Scientist: The target is an OmpR/PhoB-type domain-containing protein from a marine sediment metagenome, and the binder is an 87-residue minibinder.

Target: MGLARLHTETCKPKTENNHLRPEPILQIDKHRPDRIIFLGKEAKLTPLAFSLVYLLAQNLGKVLSYNNLINTLWKDEEDATYVQITFHLSKIRRAILTIIGNNQINKERVKNIFKVVSRRGVMLNLEMEKLKLI

Starting binder: QEHREELRELAEFLSDILEDDELREVMFEFMRERYGIDDREEFREFVRFMIELYRNNPEFRKIRSLLSFFDNSWEAFQEERRRRRSQ

What does the site look like?

Colleague: It is mostly helical. The target's Tyr82, Val83, Thr86 and Phe87 form a largely nonpolar patch, flanked by Asp79, Thr81, Gln84, Ser90 and the basic Lys91, Arg93, Arg94, Lys111 and Arg119. All structures and binding effects here come from computation, not measurement.

Scientist: In the binder's first helix, Phe13 lies against the target's Thr86, Phe87 and Ser90. What does F13Y do?

Colleague: Predicted binding is greatly improved, and this variant becomes the parent sequence. Tyr13 keeps those contacts and hydrogen-bonds to Thr86 and the Val83 backbone, so its hydroxyl probably anchors the ring.

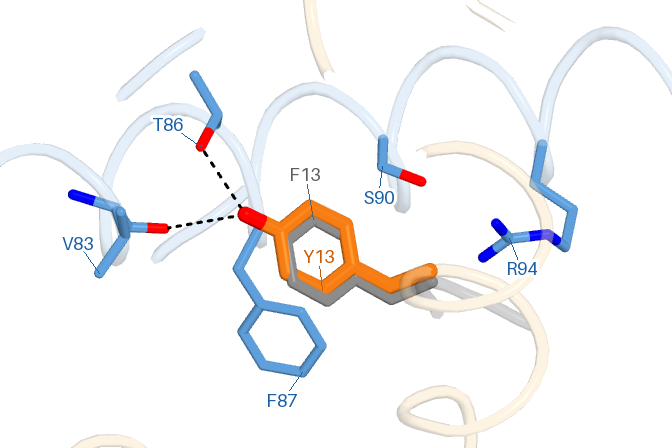
F13Y near target Val83, Thr86, Phe87 and Ser90, with the old side chain gray, the new one orange and target residues blue. Each close-up shows one of several predicted models, with close polar atoms joined by dashes; the description keeps to bonds found in a majority of the models.

Scientist: What about L66M, in the fifth helix, where leucine touches the target's Val83, Gln84 and Phe87?

Colleague: Predicted binding is essentially unchanged, so Leu66 stays. Methionine, similarly hydrophobic, reaches the same residues.

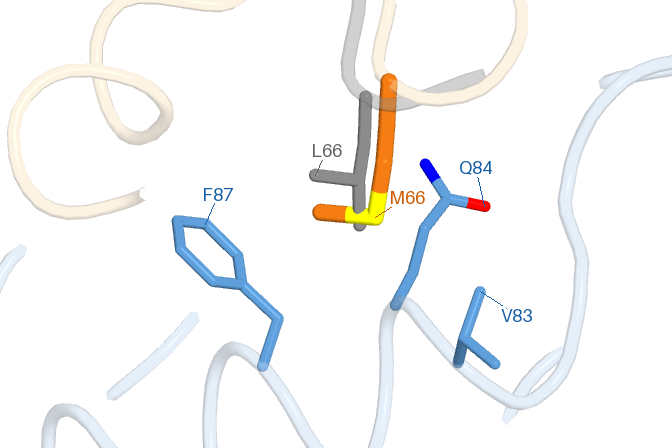
L66M beside target Val83, Gln84 and Phe87.

Scientist: Leu23, in the second helix, rests on the target's Thr86. How does L23S fare?

Colleague: It comes out far behind in the prediction. Serine hardly reaches Thr86, and the binder's Phe30 and Glu33 lose hold of the target's Tyr82. Leucine's bulk likely helps seat this helix.

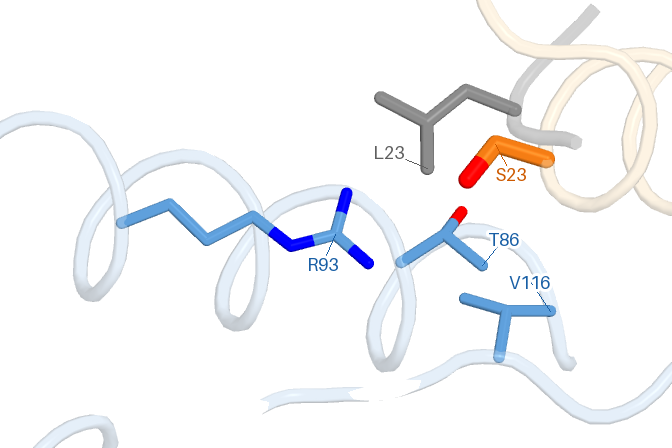
L23S with target Thr86, Arg93 and Val116.

Scientist: Next are E9D, E29L and L67N together. Glu9 grazes the target's Phe87, Lys91 and Arg94, Glu29 forms a salt bridge with Arg119, and Leu67 contacts Asp79 and Thr81.

Colleague: The prediction is about level, and the parent sequence stands. Asp9 remains peripheral, Leu29 touches Arg119 without the charge pairing, and Asn67 hydrogen-bonds to the Asp79 backbone. Gains and losses may cancel.

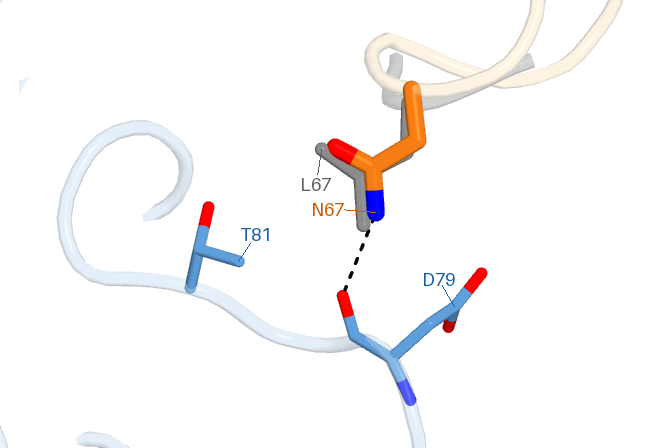
L67N beside target Asp79 and Thr81.

Scientist: And E6F, E12R and D16V? Glu6 brushes the target's Lys91, Glu12 makes a backbone hydrogen bond with Arg94, and Asp16 bonds to Ser90 and pairs with Arg94.

Colleague: That variant is predicted to bind much worse. Phe6 finds Phe87, but Arg12 puts positive charge beside Arg94, and Val16 loses both polar interactions. Poorer charge matching is plausible, though no substitution is isolated.

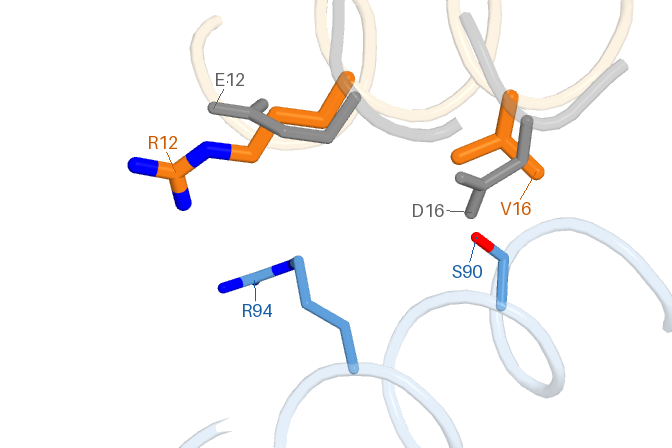
E12R and D16V near target Ser90 and Arg94.

Scientist: Now E5R, V26A and F30V. Glu5 skims the target's Lys91, Val26 contacts Tyr82 and Thr86, and Phe30 covers Tyr82 and Val83, with a backbone hydrogen bond to Tyr82.

Colleague: Together they underperform badly in silico. Arg5 has no stable partner, Ala26 scarcely reaches the target, and Val30 keeps the nonpolar contacts without the hydrogen bond. Shrinking two neighboring side chains may loosen the packing, but the blame can't be assigned.

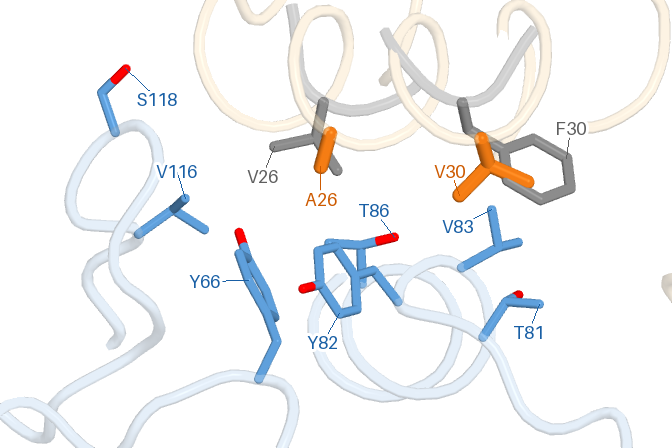
F30V and V26A with target Tyr66, Tyr82, Val83 and Thr86.

Scientist: Glu25, in the second helix, has no lasting target contact. Does E25D matter?

Colleague: Predicted binding barely moves, and the parent sequence is retained. Aspartate keeps the charge and likewise finds no partner.

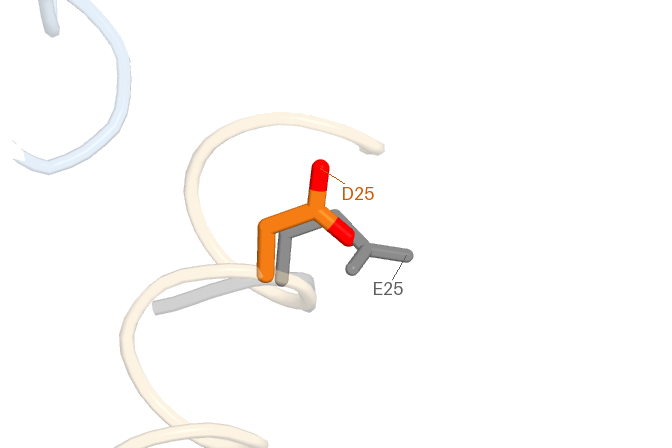
E25D, with no target residue close enough to be drawn.

Scientist: Suppose E25D comes with F30V and L67Q, replacing the ring on the target's Tyr82 and Val83 and the leucine on Asp79 and Thr81?

Colleague: This comes out ahead in the prediction, and all three enter the parent sequence. Asp25 still touches nothing, Val30 sits against Thr81 and Val83, and Gln67 hydrogen-bonds to Thr81 and Gln84 while contacting Asp79. An amide seems suited to that polar edge, although its effect can't be separated from Val30's.

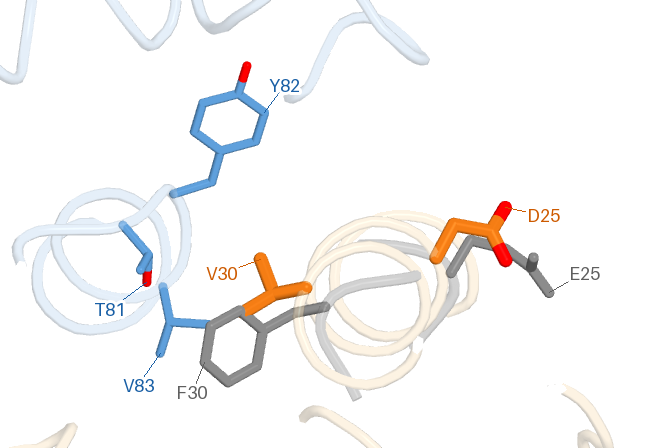
F30V and E25D, with target Thr81, Tyr82 and Val83.

Scientist: Val26 now nestles among the target's Tyr66, Tyr82 and Thr86. What happens with V26K?

Colleague: Predicted binding is sharply reduced. Lysine still meets both tyrosines but loses Thr86, and the binder's Glu29 no longer pairs with Arg119. A long, charged side chain probably fits this nonpolar spot poorly.

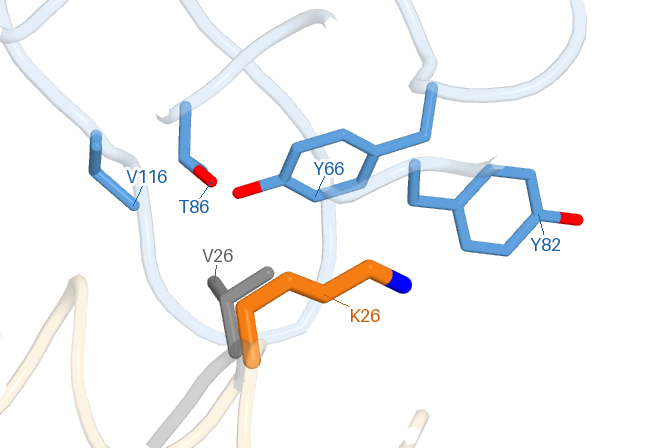
V26K among target Tyr66, Tyr82, Thr86 and Val116.

Scientist: What if E29F replaces the glutamate paired with the target's Arg119?

Colleague: It roughly ties in silico and isn't adopted. Phe29 lies against Tyr82 and Arg119, perhaps making up for the lost salt bridge.

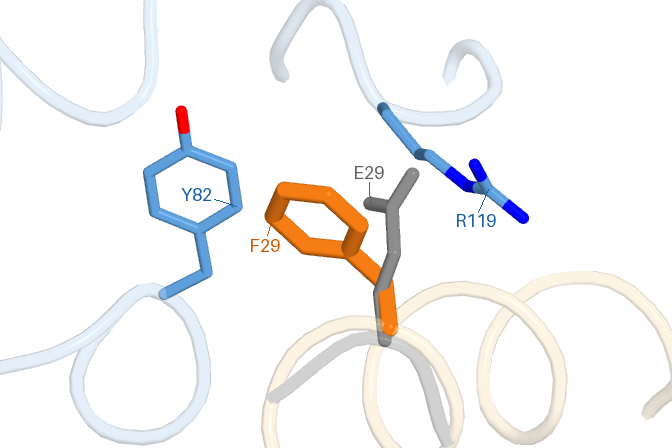
E29F beside target Tyr82 and Arg119.

Scientist: And D21P, where the aspartate in the second helix makes no consistent target contact?

Colleague: Predicted binding is much the same, so Asp21 remains. Proline makes no contact either, and is often tolerated at the start of a helix. The salt bridge from Glu29 to the target's Arg119 disappears at no evident cost.

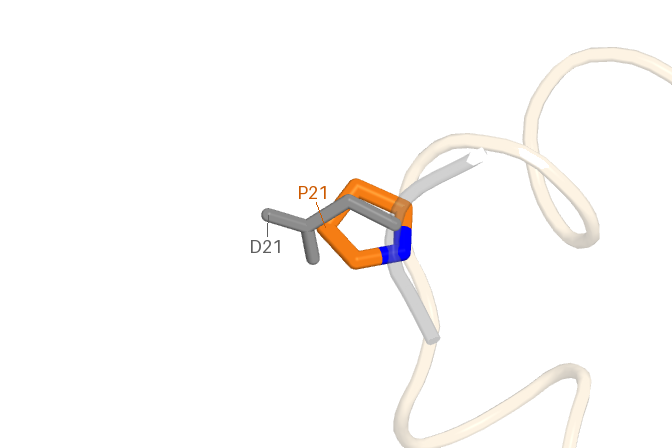
D21P, with no target residue near enough to show.

Scientist: Leu7, in a binder loop, leans on the target's Phe87. How about L7Y?

Colleague: It is predicted to bind worse. Tyrosine still touches Phe87, but salt bridges to Arg94 and Arg119 vanish elsewhere, as does the contact between the binder's Leu66 and Val83. The larger ring may shift the binder slightly.

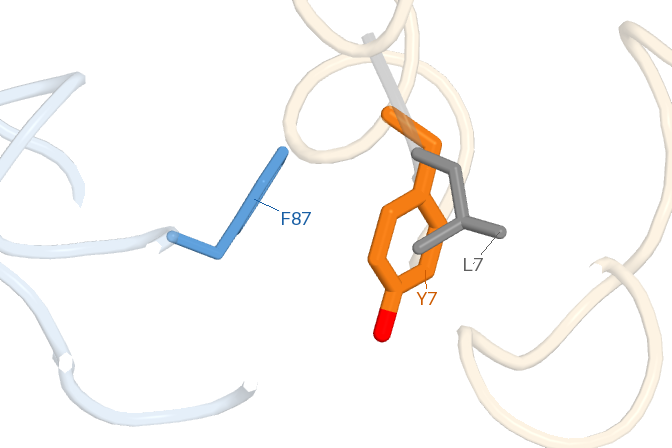
L7Y beside target Phe87.

Scientist: Consider E2A, E12K and E29S. Glu2 has no regular partner, Glu12 lies along the target's Arg94, and Glu29 pairs with Arg119.

Colleague: The variant underperforms in silico. Lys12 stays against Arg94, while Ala2 and Ser29 make no steady contact. Removing three acids and adding a base probably suits this positive surface poorly.

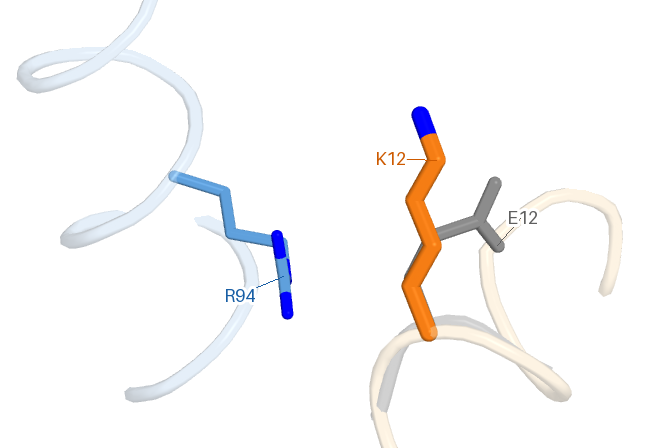
E12K beside target Arg94.

Scientist: What of D16Q, L23E and S65N? Asp16 holds the target's Ser90 and Arg94, Leu23 rests on Thr86, and Ser65 has no settled contact.

Colleague: They fall far behind in the prediction. The binder can't be placed reliably, so there are no new contacts to interpret. Losing Asp16's charge and putting an acid in Leu23's place are both possible causes.

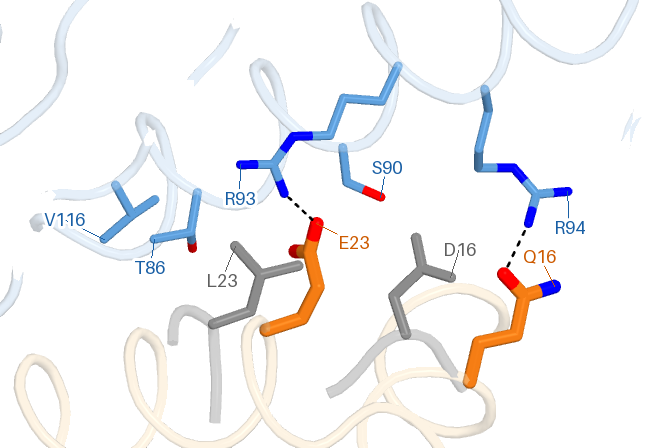
L23E and D16Q with target Thr86, Ser90, Arg93, Arg94 and Val116.

Scientist: Back at the glutamate paired with the target's Arg119, what does E29W give?

Colleague: Predicted binding is reduced. Tryptophan reaches Tyr66, Tyr82 and Arg119, but the binder's Val26 loses Tyr82. Since phenylalanine is tolerated, the bigger ring may be crowding its neighbor.

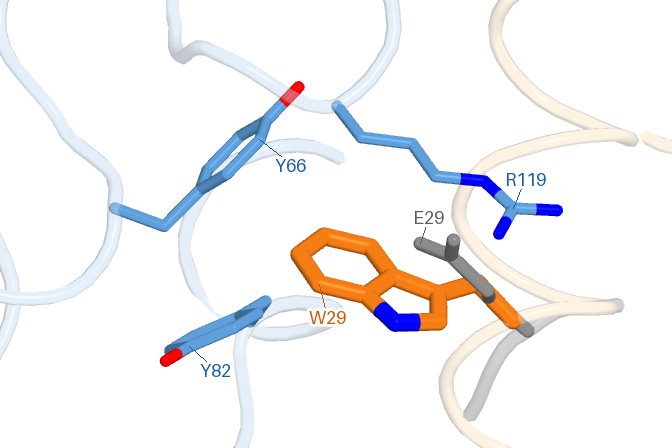
E29W with target Tyr66, Tyr82 and Arg119.

Scientist: Now E9Q, L10M and Q67M. Glu9 pairs with the target's Arg94, Leu10 grazes Phe87, and Gln67 hydrogen-bonds to Thr81 and Gln84.

Colleague: This variant comes out behind in the prediction. Met10 settles on Phe87, but Gln9 loses the salt bridge, and Met67 touches Asp79 and Thr81 without hydrogen bonds. Tyr13 also loses its bond to Thr86. The added nonpolar contact apparently doesn't repay these losses.

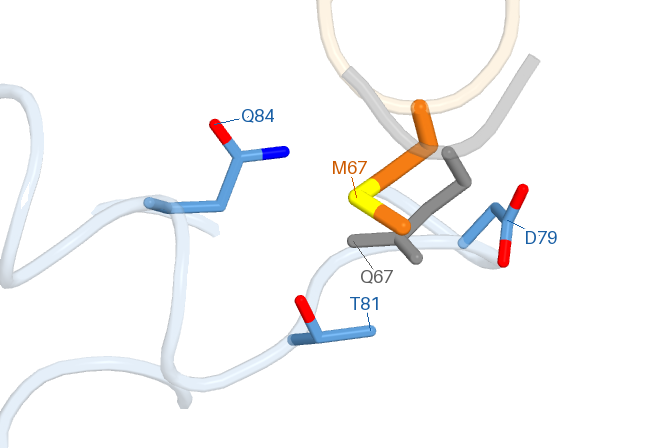
Q67M with target Asp79, Thr81 and Gln84.

Scientist: And R4K, L7E and E29S? Arg4 has no stable contact, Leu7 leans on the target's Phe87, and Glu29 pairs with Arg119.

Colleague: They are predicted to bind worse. Neither Lys4 nor Glu7 engages the target, Ser29 merely touches Arg119, and the binder's Leu66 and Gln67 both lose Gln84. Uncovering part of Phe87 may contribute, but the effects are entangled.

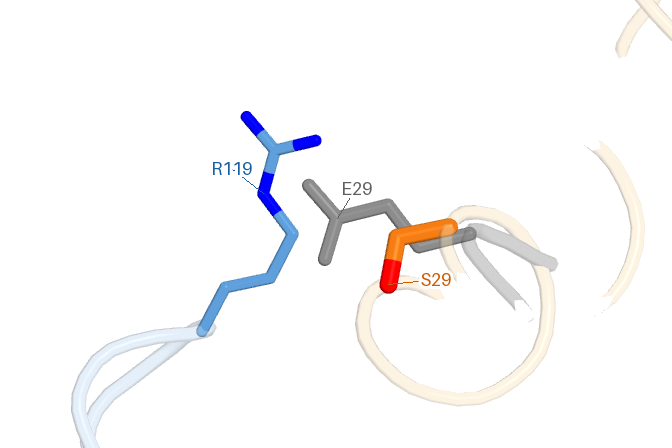
E29S beside target Arg119.

Scientist: Tyr13 contacts the target's Val83, Thr86, Phe87 and Ser90, and hydrogen-bonds to Thr86. What does Y13F do?

Colleague: It underperforms by a wide margin in silico. The ring keeps Thr86, Phe87 and Ser90 but loses Val83 and the hydrogen bond. Only the hydroxyl differs, which supports its role as an anchor.

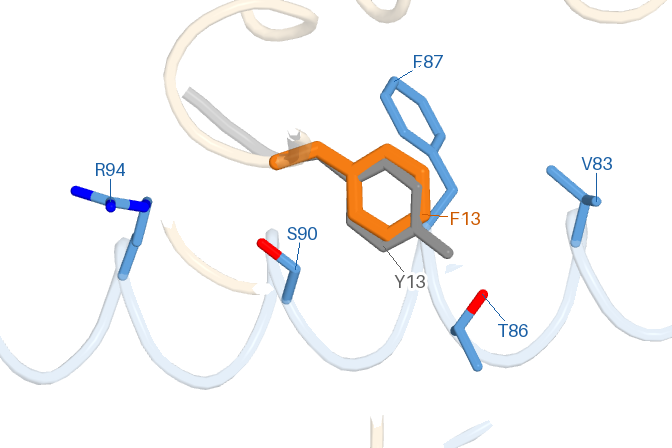
Y13F near target Val83, Thr86, Phe87 and Ser90.

Scientist: Which design is best overall?

Colleague: The one carrying F13Y, E25D, F30V and L67Q. It is predicted to bind far better than the starting binder, with a confidently modelled interface.

Final binder: QEHREELRELAEYLSDILEDDELRDVMFEVMRERYGIDDREEFREFVRFMIELYRNNPEFRKIRSLQSFFDNSWEAFQEERRRRRSQ

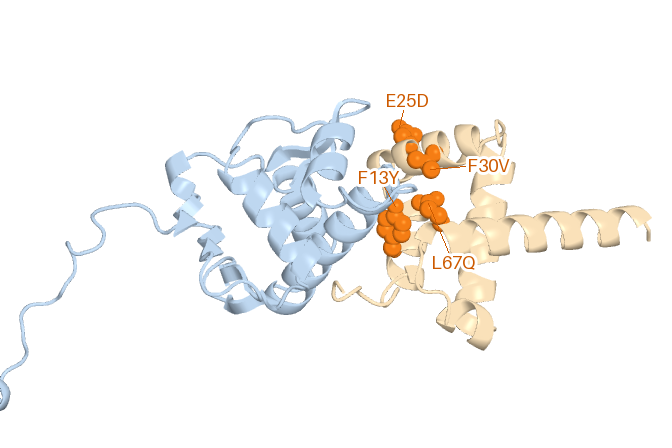
The final complex, with the target pale blue, the binder pale orange and side chains that differ from the start as orange spheres.

Scientist: So what does this target want from a binder?

Colleague: The predictions favor tyrosine at binder position 13, with its ring on the target's Phe87 and its hydroxyl bonded to Thr86. Around it they favor aliphatic side chains: Leu7 on Phe87, Leu23 on Thr86, Val26 by Tyr66 and Tyr82, and leucine or methionine at 66 over Val83. Val30 and Gln67 do well together near the target's Thr81.

At the rim, the best design sets Glu9, Glu12 and Asp16 by the target's Arg94, and Asp20 and Glu22 by Arg93 and Lys111, though none of these acids is tested alone. Positions 21 and 25 tolerate the changes tried, and 29 accepts glutamate or phenylalanine.

The predictions argue against removing Tyr13's hydroxyl, serine at 23, lysine at 26, tyrosine at 7 and tryptophan at 29. Less certainly, they also disfavor positive charge facing the target's Arg94.